# Mutating a nanobody against an Rrf2 family regulator

The target was an Rrf2 family transcriptional regulator from the PVC group of bacteria, possibly a single domain of it.

Target sequence: MTPYGKVAQAAISSTSLLAEHYSATGSQRLNSREIAERRQLSQAIVGKVLTTLSQVGIVTGSPGPGGGYTLARAPRLITLSEVVAPFDRLEDTLMCPFGKGWCGTGPQCPLHQKLDQLRHQVSDFLTKTTLASFQT

Starting nanobody, numbered sequentially along the chain: QVQLQESGGGLVQPGGSLRLSCAASGTNFRIFPMGWYRQAPGKERELVASIRFTGRTKYAESVEGRFTISRDNVKNTLYLQMNSLKPEDTAMYYCRDLFTFSWGQGTQVTVSS

A model of the two together, with the target as the first chain:
């Protein structure tokens, strides 16, 4: 079980590459094809990811020849939560396996407290980790 | 630290309307999904409505068509417009940050004649 879905994984994978190429004095721009090739991702998925991340201000894009994408801010200023939240339904990922049948008609399922702890740990990891982790 | 403060609850007659508000701080309100839950006496908390940064919404079957979730990213405030209220809507209503799993303290809605 992963803490985030396939599109969110692609978003982290794509932005990690942009973080590796980030420089305060002039980041190398990468287009969706370059990112897809280097990360072994679908170019269509990377394109959708970059479009959404541009809408929320995580990346900036430059059209035309010689264009591409860079991070909008230094990697240390971009949390994994900002990268994942546009794509993932984290609230749905670690659901009670019994659903409405058990939890909705009686006491909380036997796993409720443990799953709640896990959900908080996942959220804490994502909100406290930045893209700077990829610059080493 | 996430802080969520609900307001706007009260006593209302069947068929009436209320608008709930939730002031949020300490969270990435613009990007994180938000939701309203409710807990009727003797029942578990249930999702009433949620909204994502795109504006995409989701509603419990029992409230669809009557309730509307919305958000104001300038005021960092989540809303729930509740119309055509029924006695079955009587519950404590909670605001929740669906990325951090943080809860507000709740506001009571009571629908009775």

All structures and binding outcomes described here were computed, and none was measured.

## Step 1: F32Y

Once F32Y was introduced, the binder was predicted to hold the target more loosely. Phe32, in CDR1, had rested against the target's helical residues Ser81 and Ala85. Tyrosine kept that packing and added a hydrogen bond to Ser81, so the contacts did not explain the decline. The starting design remained the current lead.

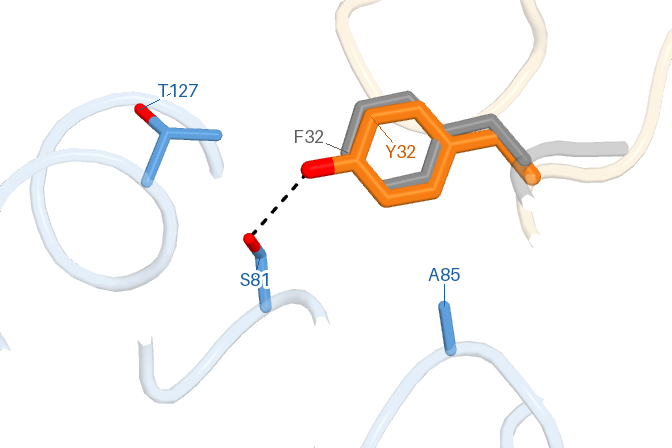
F32Y near target Ser81, Ala85 and Thr127, with the old side chain in gray, the new one in orange and target residues in blue. Throughout, dashed lines are the polar contacts of just the one model drawn; only those that persist from model to model count as bonds in the text.

## Step 2: T100K

With T100K introduced, predicted affinity fell sharply. Thr100, in CDR3, had only grazed the target's His120 and Ser123, and the lysine variant could not be placed reliably on the target. A long, positively charged side chain may have been hard to accommodate beside that helix. Threonine was kept.

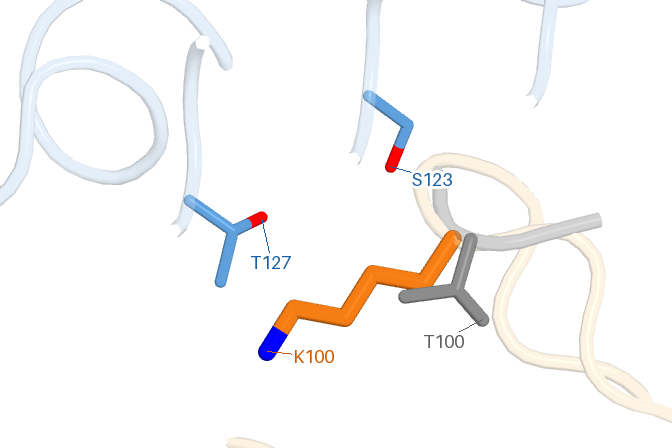
T100K near target Ser123 and Thr127.

## Step 3: L98D

What L98D did was reduce predicted binding. Leu98, in CDR3, had packed against the target's Glu91, and with aspartate the model found no dependable binding arrangement. The mutation removed a nonpolar surface and would have brought two negative charges together, either of which could account for the loss. Leucine stayed.

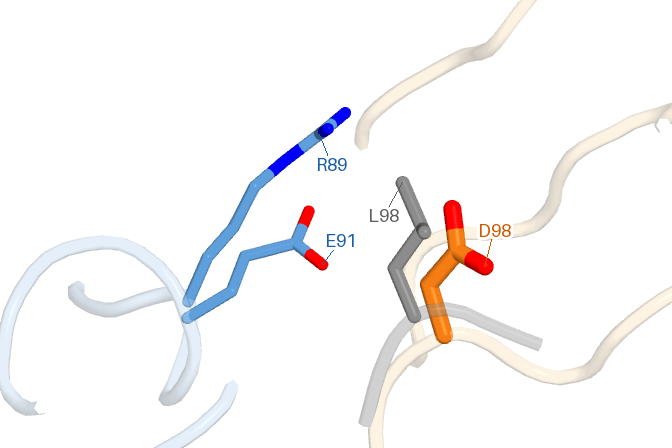
L98D near target Arg89 and Glu91.

## Step 4: M34I

For M34I, predicted binding was much lower. Met34, in CDR1, had made no consistent contact with the target, yet the isoleucine variant had no well-defined complex. This position usually points into a nanobody's core, so a branched side chain may have disturbed the support beneath the loop. The mutation was dropped.

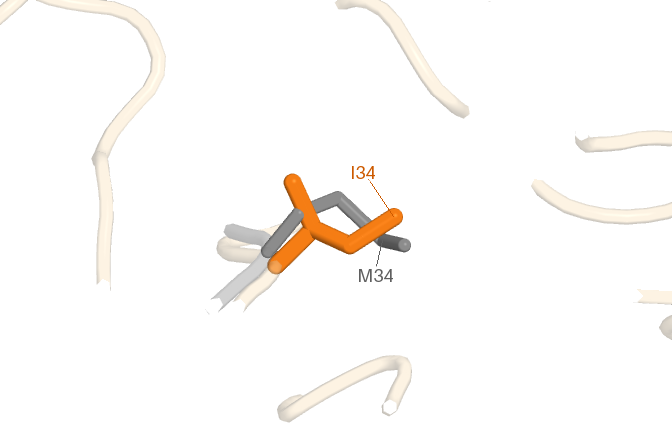
M34I, with no target residue close enough to be drawn.

## Step 5: F32Y, R52D and F99Q

Once F32Y, R52D and F99Q were made together, the binder was predicted to grip the target more tightly. Tyr32 hydrogen-bonded to the target's Ser81 and packed against Ser81, Glu82 and Ala85.

In CDR2, Arg52 had formed a salt bridge with the target's Glu91 and a hydrogen bond to the backbone of Asp88, but it also lay near the positive charge of Arg89. Asp52 gave up those bonds and instead packed against Arg89, forming a salt bridge with it. The binder's Pro33 gained contact with Arg89 too.

In CDR3, Phe99 had lain across the target's Ser81, Val84, Ala85, Leu90, Leu126 and Thr127. Gln99 retained the Leu90 packing and a backbone hydrogen bond to Ser123, and added a hydrogen bond to Ser81.

Replacing repulsion with attraction at Arg89 was a plausible benefit, but no single mutation could be credited. Since F32Y alone had been unfavorable, its partners either outweighed it or altered its effect. The triple mutant became the current lead.

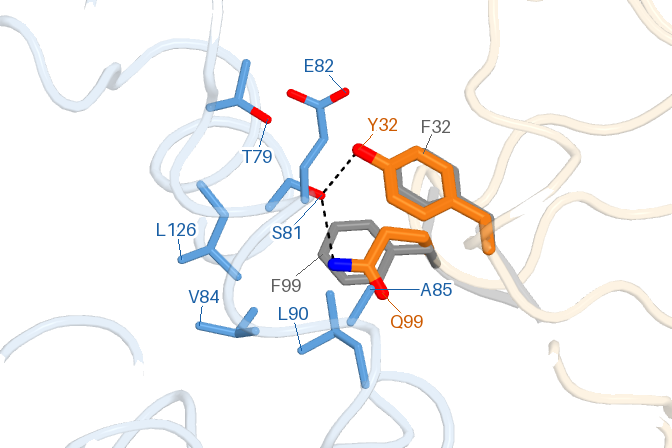
F99Q and F32Y among target residues including Ser81, Glu82, Ala85 and Leu90.

## Step 6: F101V

With F101V introduced, computed affinity dropped steeply. The CDR3 ring of Phe101 had bridged the target's Leu90 and Glu91 on one helical segment and Arg119, His120 and Ser123 on another. The valine variant yielded no trustworthy complex, probably because its short side chain could not span that surface. Phenylalanine was retained.

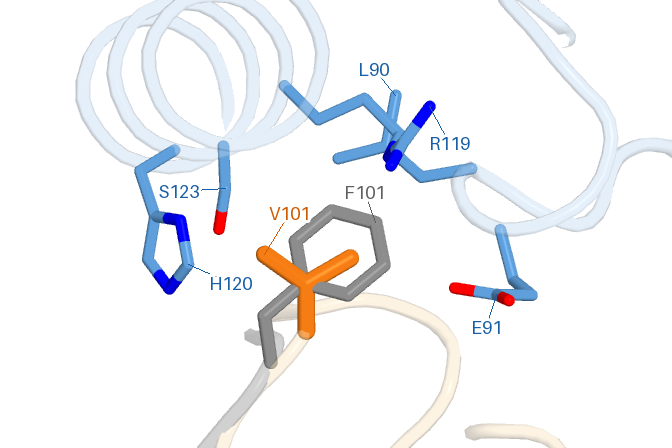
F101V near target Leu90, Glu91, Arg119, His120 and Ser123.

## Step 7: Y32M, D52P and R96F

What Y32M, D52P and R96F did together was greatly weaken predicted binding. They removed the Tyr32 hydroxyl that bonded to the target's Ser81, the Asp52 charge that paired with Arg89, and the CDR3 salt bridge from Arg96 to the target's Asp116. None of the nonpolar replacements could supply those side-chain bonds. The variant's position on the target was uncertain, and the damage could not be divided among the mutations. The current lead stood.

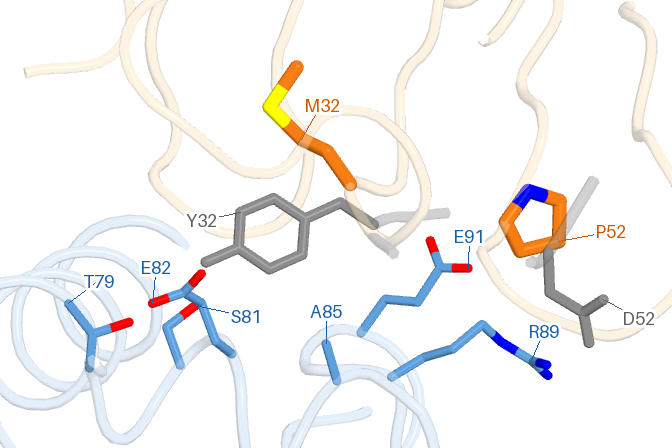
Y32M and D52P near target Ser81, Glu82, Ala85 and Arg89.

## Step 8: N28Y, R30L and K58E

For N28Y, R30L and K58E combined, predicted binding was far lower. In CDR1 of the current lead, Asn28 had hydrogen-bonded to the target's Glu82, while Arg30 had merely brushed Val56. In CDR2, Lys58 had formed a salt bridge with the target's Asp92 despite lying near Arg89.

Glutamate at 58 might have suited Arg89 but would have repelled Asp92. With no reliable model of the complex, this remained one possible cause among several. All three mutations were discarded.

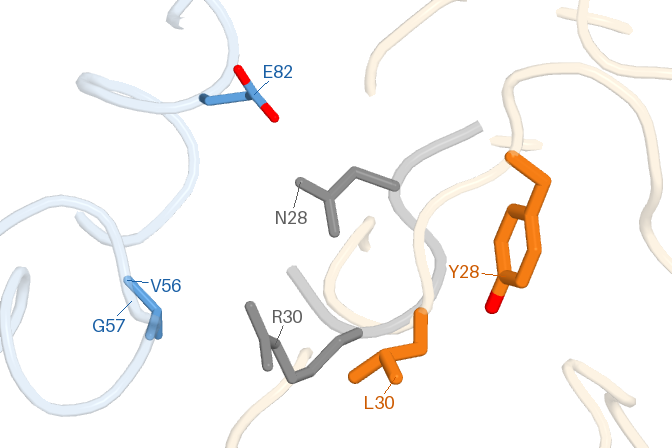
R30L and N28Y near target Val56, Gly57 and Glu82, with the variant laid onto the earlier design's pose.

## Step 9: K58R

Once K58R was in place, the binder was expected to bind more tightly. Like lysine, Arg58 formed a salt bridge with the target's Asp92 and sat close to Arg89. Elsewhere, the binder's Ile31 gained packing against the target's Glu82. Arginine's broad, flat charged group may have paired better with aspartate, although the unchanged partners left the reason uncertain. This variant became the current lead.

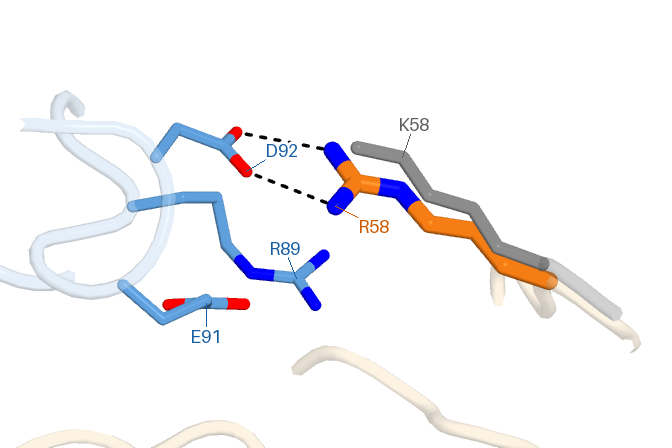
K58R near target Arg89, Glu91 and Asp92.

## Step 10: F53W

With F53W introduced, predicted affinity rose. Phe53, in CDR2, had packed against a largely nonpolar patch formed by the target's Thr52, Val56 and Pro86. Tryptophan preserved those contacts and added a hydrogen bond to the backbone of Pro86. Its indole ring carries an NH donor that phenylalanine lacks, so it probably helped by satisfying a carbonyl while still covering the patch. F53W was carried into the current lead.

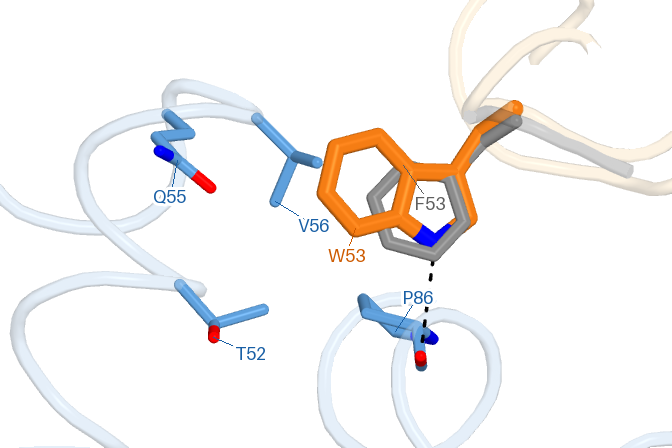
F53W near target Thr52, Gln55, Val56 and Pro86.

## Step 11: N28Y

What N28Y did on its own was cut predicted binding substantially. Asn28 had both packed against and hydrogen-bonded to the target's Glu82, and Tyr28 did the same. However, the binder's Tyr32 lost its packing against Glu82. The bulkier residue may have shifted CDR1, though this small change hardly explained so large a loss. The result suggested that N28Y could also have contributed in step 8. Asparagine stayed.

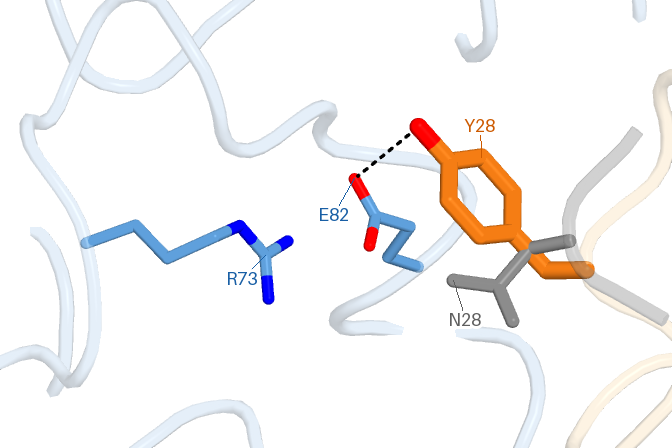
N28Y near target Arg73 and Glu82.

## Step 12: W53E, Q99M and T100H

For the combination of W53E, Q99M and T100H, computed binding was much lower, and no convincing complex emerged. Glutamate replaced the Trp53 ring with a charge ill suited to the target's Val56 and Pro86. Methionine lacked the amide with which Gln99 could bond to the target's Ser81. Histidine added bulk where Thr100 had lightly touched the target's His120, Ser123 and Thr127. Any of these might have hurt, and none was kept.

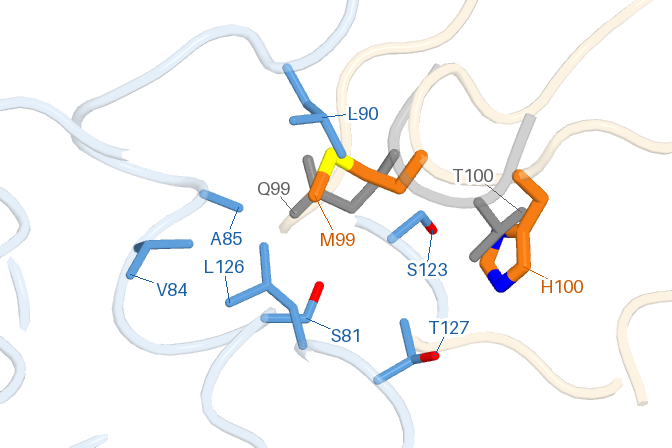
Q99M and T100H near target Ser81, Leu90, Ser123 and Thr127, with the variant laid onto the earlier design's pose.

## Step 13: Y32L, P33D and R58S

Once Y32L, P33D and R58S were introduced, the binder was predicted to bind far more loosely. Leucine could not reproduce the Tyr32 hydrogen bond to the target's Ser81, and serine could not replace the Arg58 salt bridge to Asp92. Pro33 had packed against the target's Arg89; aspartate offered a complementary charge but sacrificed proline's rigidity in CDR1. The complex was too uncertain to show whether a new pair formed, and the individual effects were unresolved. The current lead was unchanged.

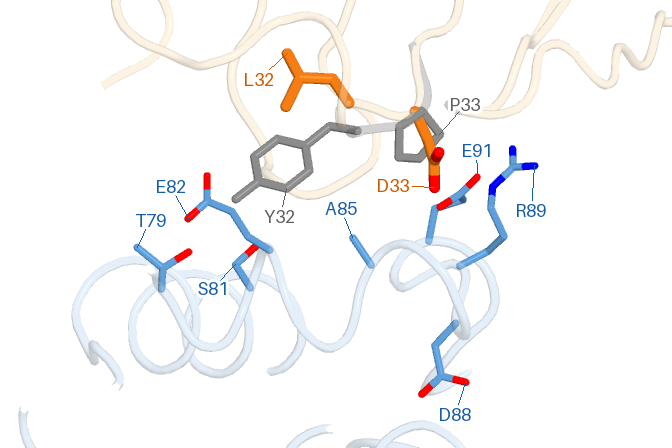
Y32L and P33D near target Ser81, Glu82, Ala85 and Arg89, with the variant laid onto the earlier design's pose.

## Step 14: S50M

With S50M introduced, predicted affinity fell markedly. Ser50, in CDR2, had hydrogen-bonded to Arg89 in a loop of the target. Methionine lost that bond and packed against the target's Glu91 instead, while the binder's Pro33 also lost contact with Arg89. The larger, nonpolar side chain apparently disrupted the setting around this arginine. Serine was retained.

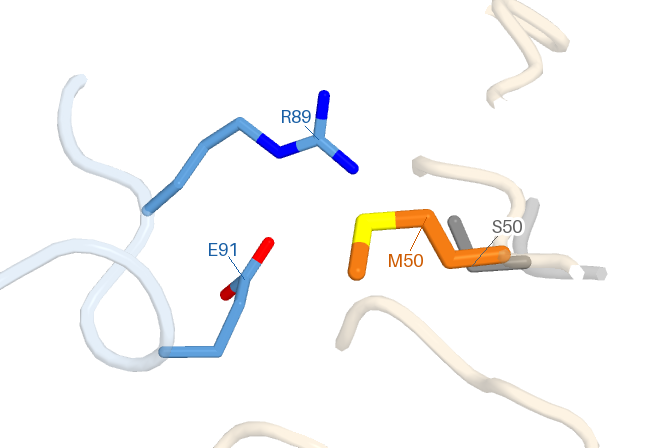
S50M near target Arg89 and Glu91.

## Step 15: Y32R

What Y32R did was sharply reduce predicted binding. Tyr32 had lain against the target's Ser81, Glu82 and Ala85 while hydrogen-bonding to Ser81. Arginine could in principle have paired with Glu82, but the variant could not be positioned with confidence. Together with the earlier methionine and leucine variants, whose effects were not isolated, this suggested a preference for an aromatic ring. Tyrosine stayed.

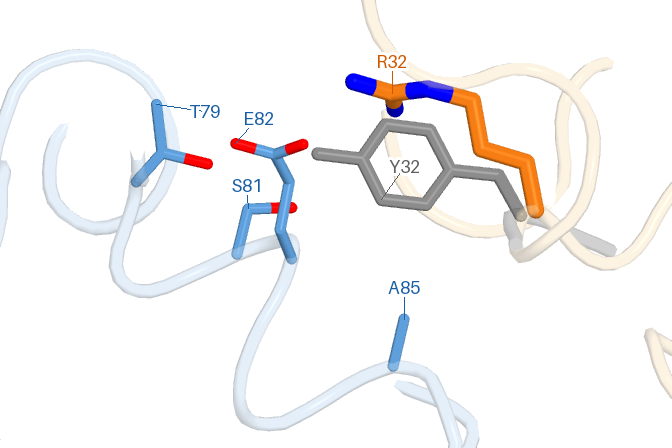
Y32R near target Thr79, Ser81, Glu82 and Ala85.

## Step 16: D52R, R58K and L98G

For D52R, R58K and L98G together, predicted binding was far lower, with no dependable complex. Asp52 by then made only slight contact with the target's Arg89, but restoring arginine could have revived the repulsion. R58K reversed the favorable mutation at the target's Asp92, and glycine removed the Leu98 side chain that packed against Glu91. Their separate costs were unknown, and the current lead was kept.

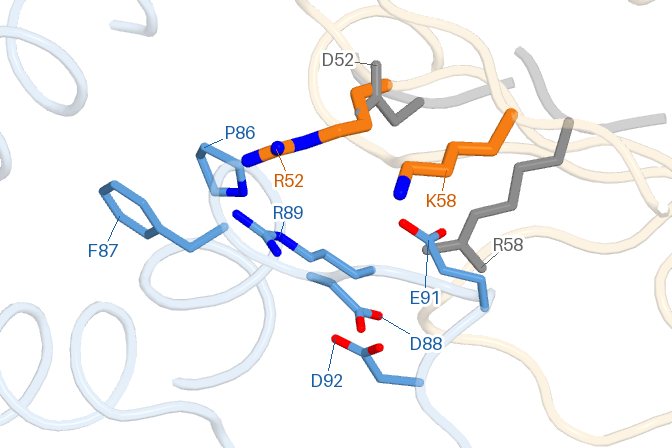
R58K and D52R near target Asp88, Arg89, Glu91 and Asp92.

## The resulting design

The best design was the one from step 10, carrying F32Y, R52D, F53W, K58R and F99Q. It was predicted to bind much better than the starting nanobody, with a confidently modelled interface.

Final sequence: QVQLQESGGGLVQPGGSLRLSCAASGTNFRIYPMGWYRQAPGKERELVASIDWTGRTRYAESVEGRFTISRDNVKNTLYLQMNSLKPEDTAMYYCRDLQTFSWGQGTQVTVSS

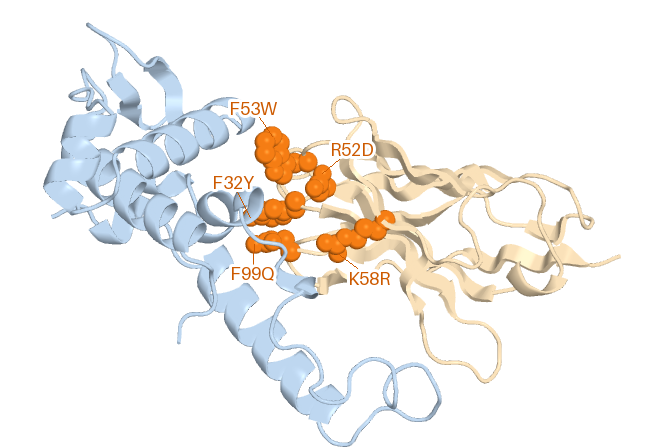
The whole final complex, with the target in pale blue, the binder in pale orange and side chains that differ from the start as orange spheres.

## What the target wants from a binder

The predictions favored aromatic residues at three binder positions. Trp53 covered the target's Thr52, Val56 and Pro86 and bonded to the backbone, with the binder's Ile31 packing alongside. Phe101 spanned the surface from the target's Leu90 to Ser123. Tyr32 lay against the target's Ser81, Glu82 and Ala85, although it was preferred over phenylalanine only as part of a combination with Asp52 and Gln99.

Around the target's charged residues, the predictions favored closely matched partners: a small Asn28 at Glu82, Ser50 and Pro33 at Arg89, Leu98 against Glu91, and Arg58 opposite Asp92. The binder's Gln99 linked the target's Ser81 and Ser123, and framework Glu44 bonded to the target's Gln108, though that contact was never tested by mutation.

The predictions argued against enlarging binder positions 28 and 50, shrinking 101, placing an acid at 98 or a positive charge at 32 or 100, and exchanging Met34 for isoleucine. Less directly, they discouraged arginine at 52, beside the target's Arg89.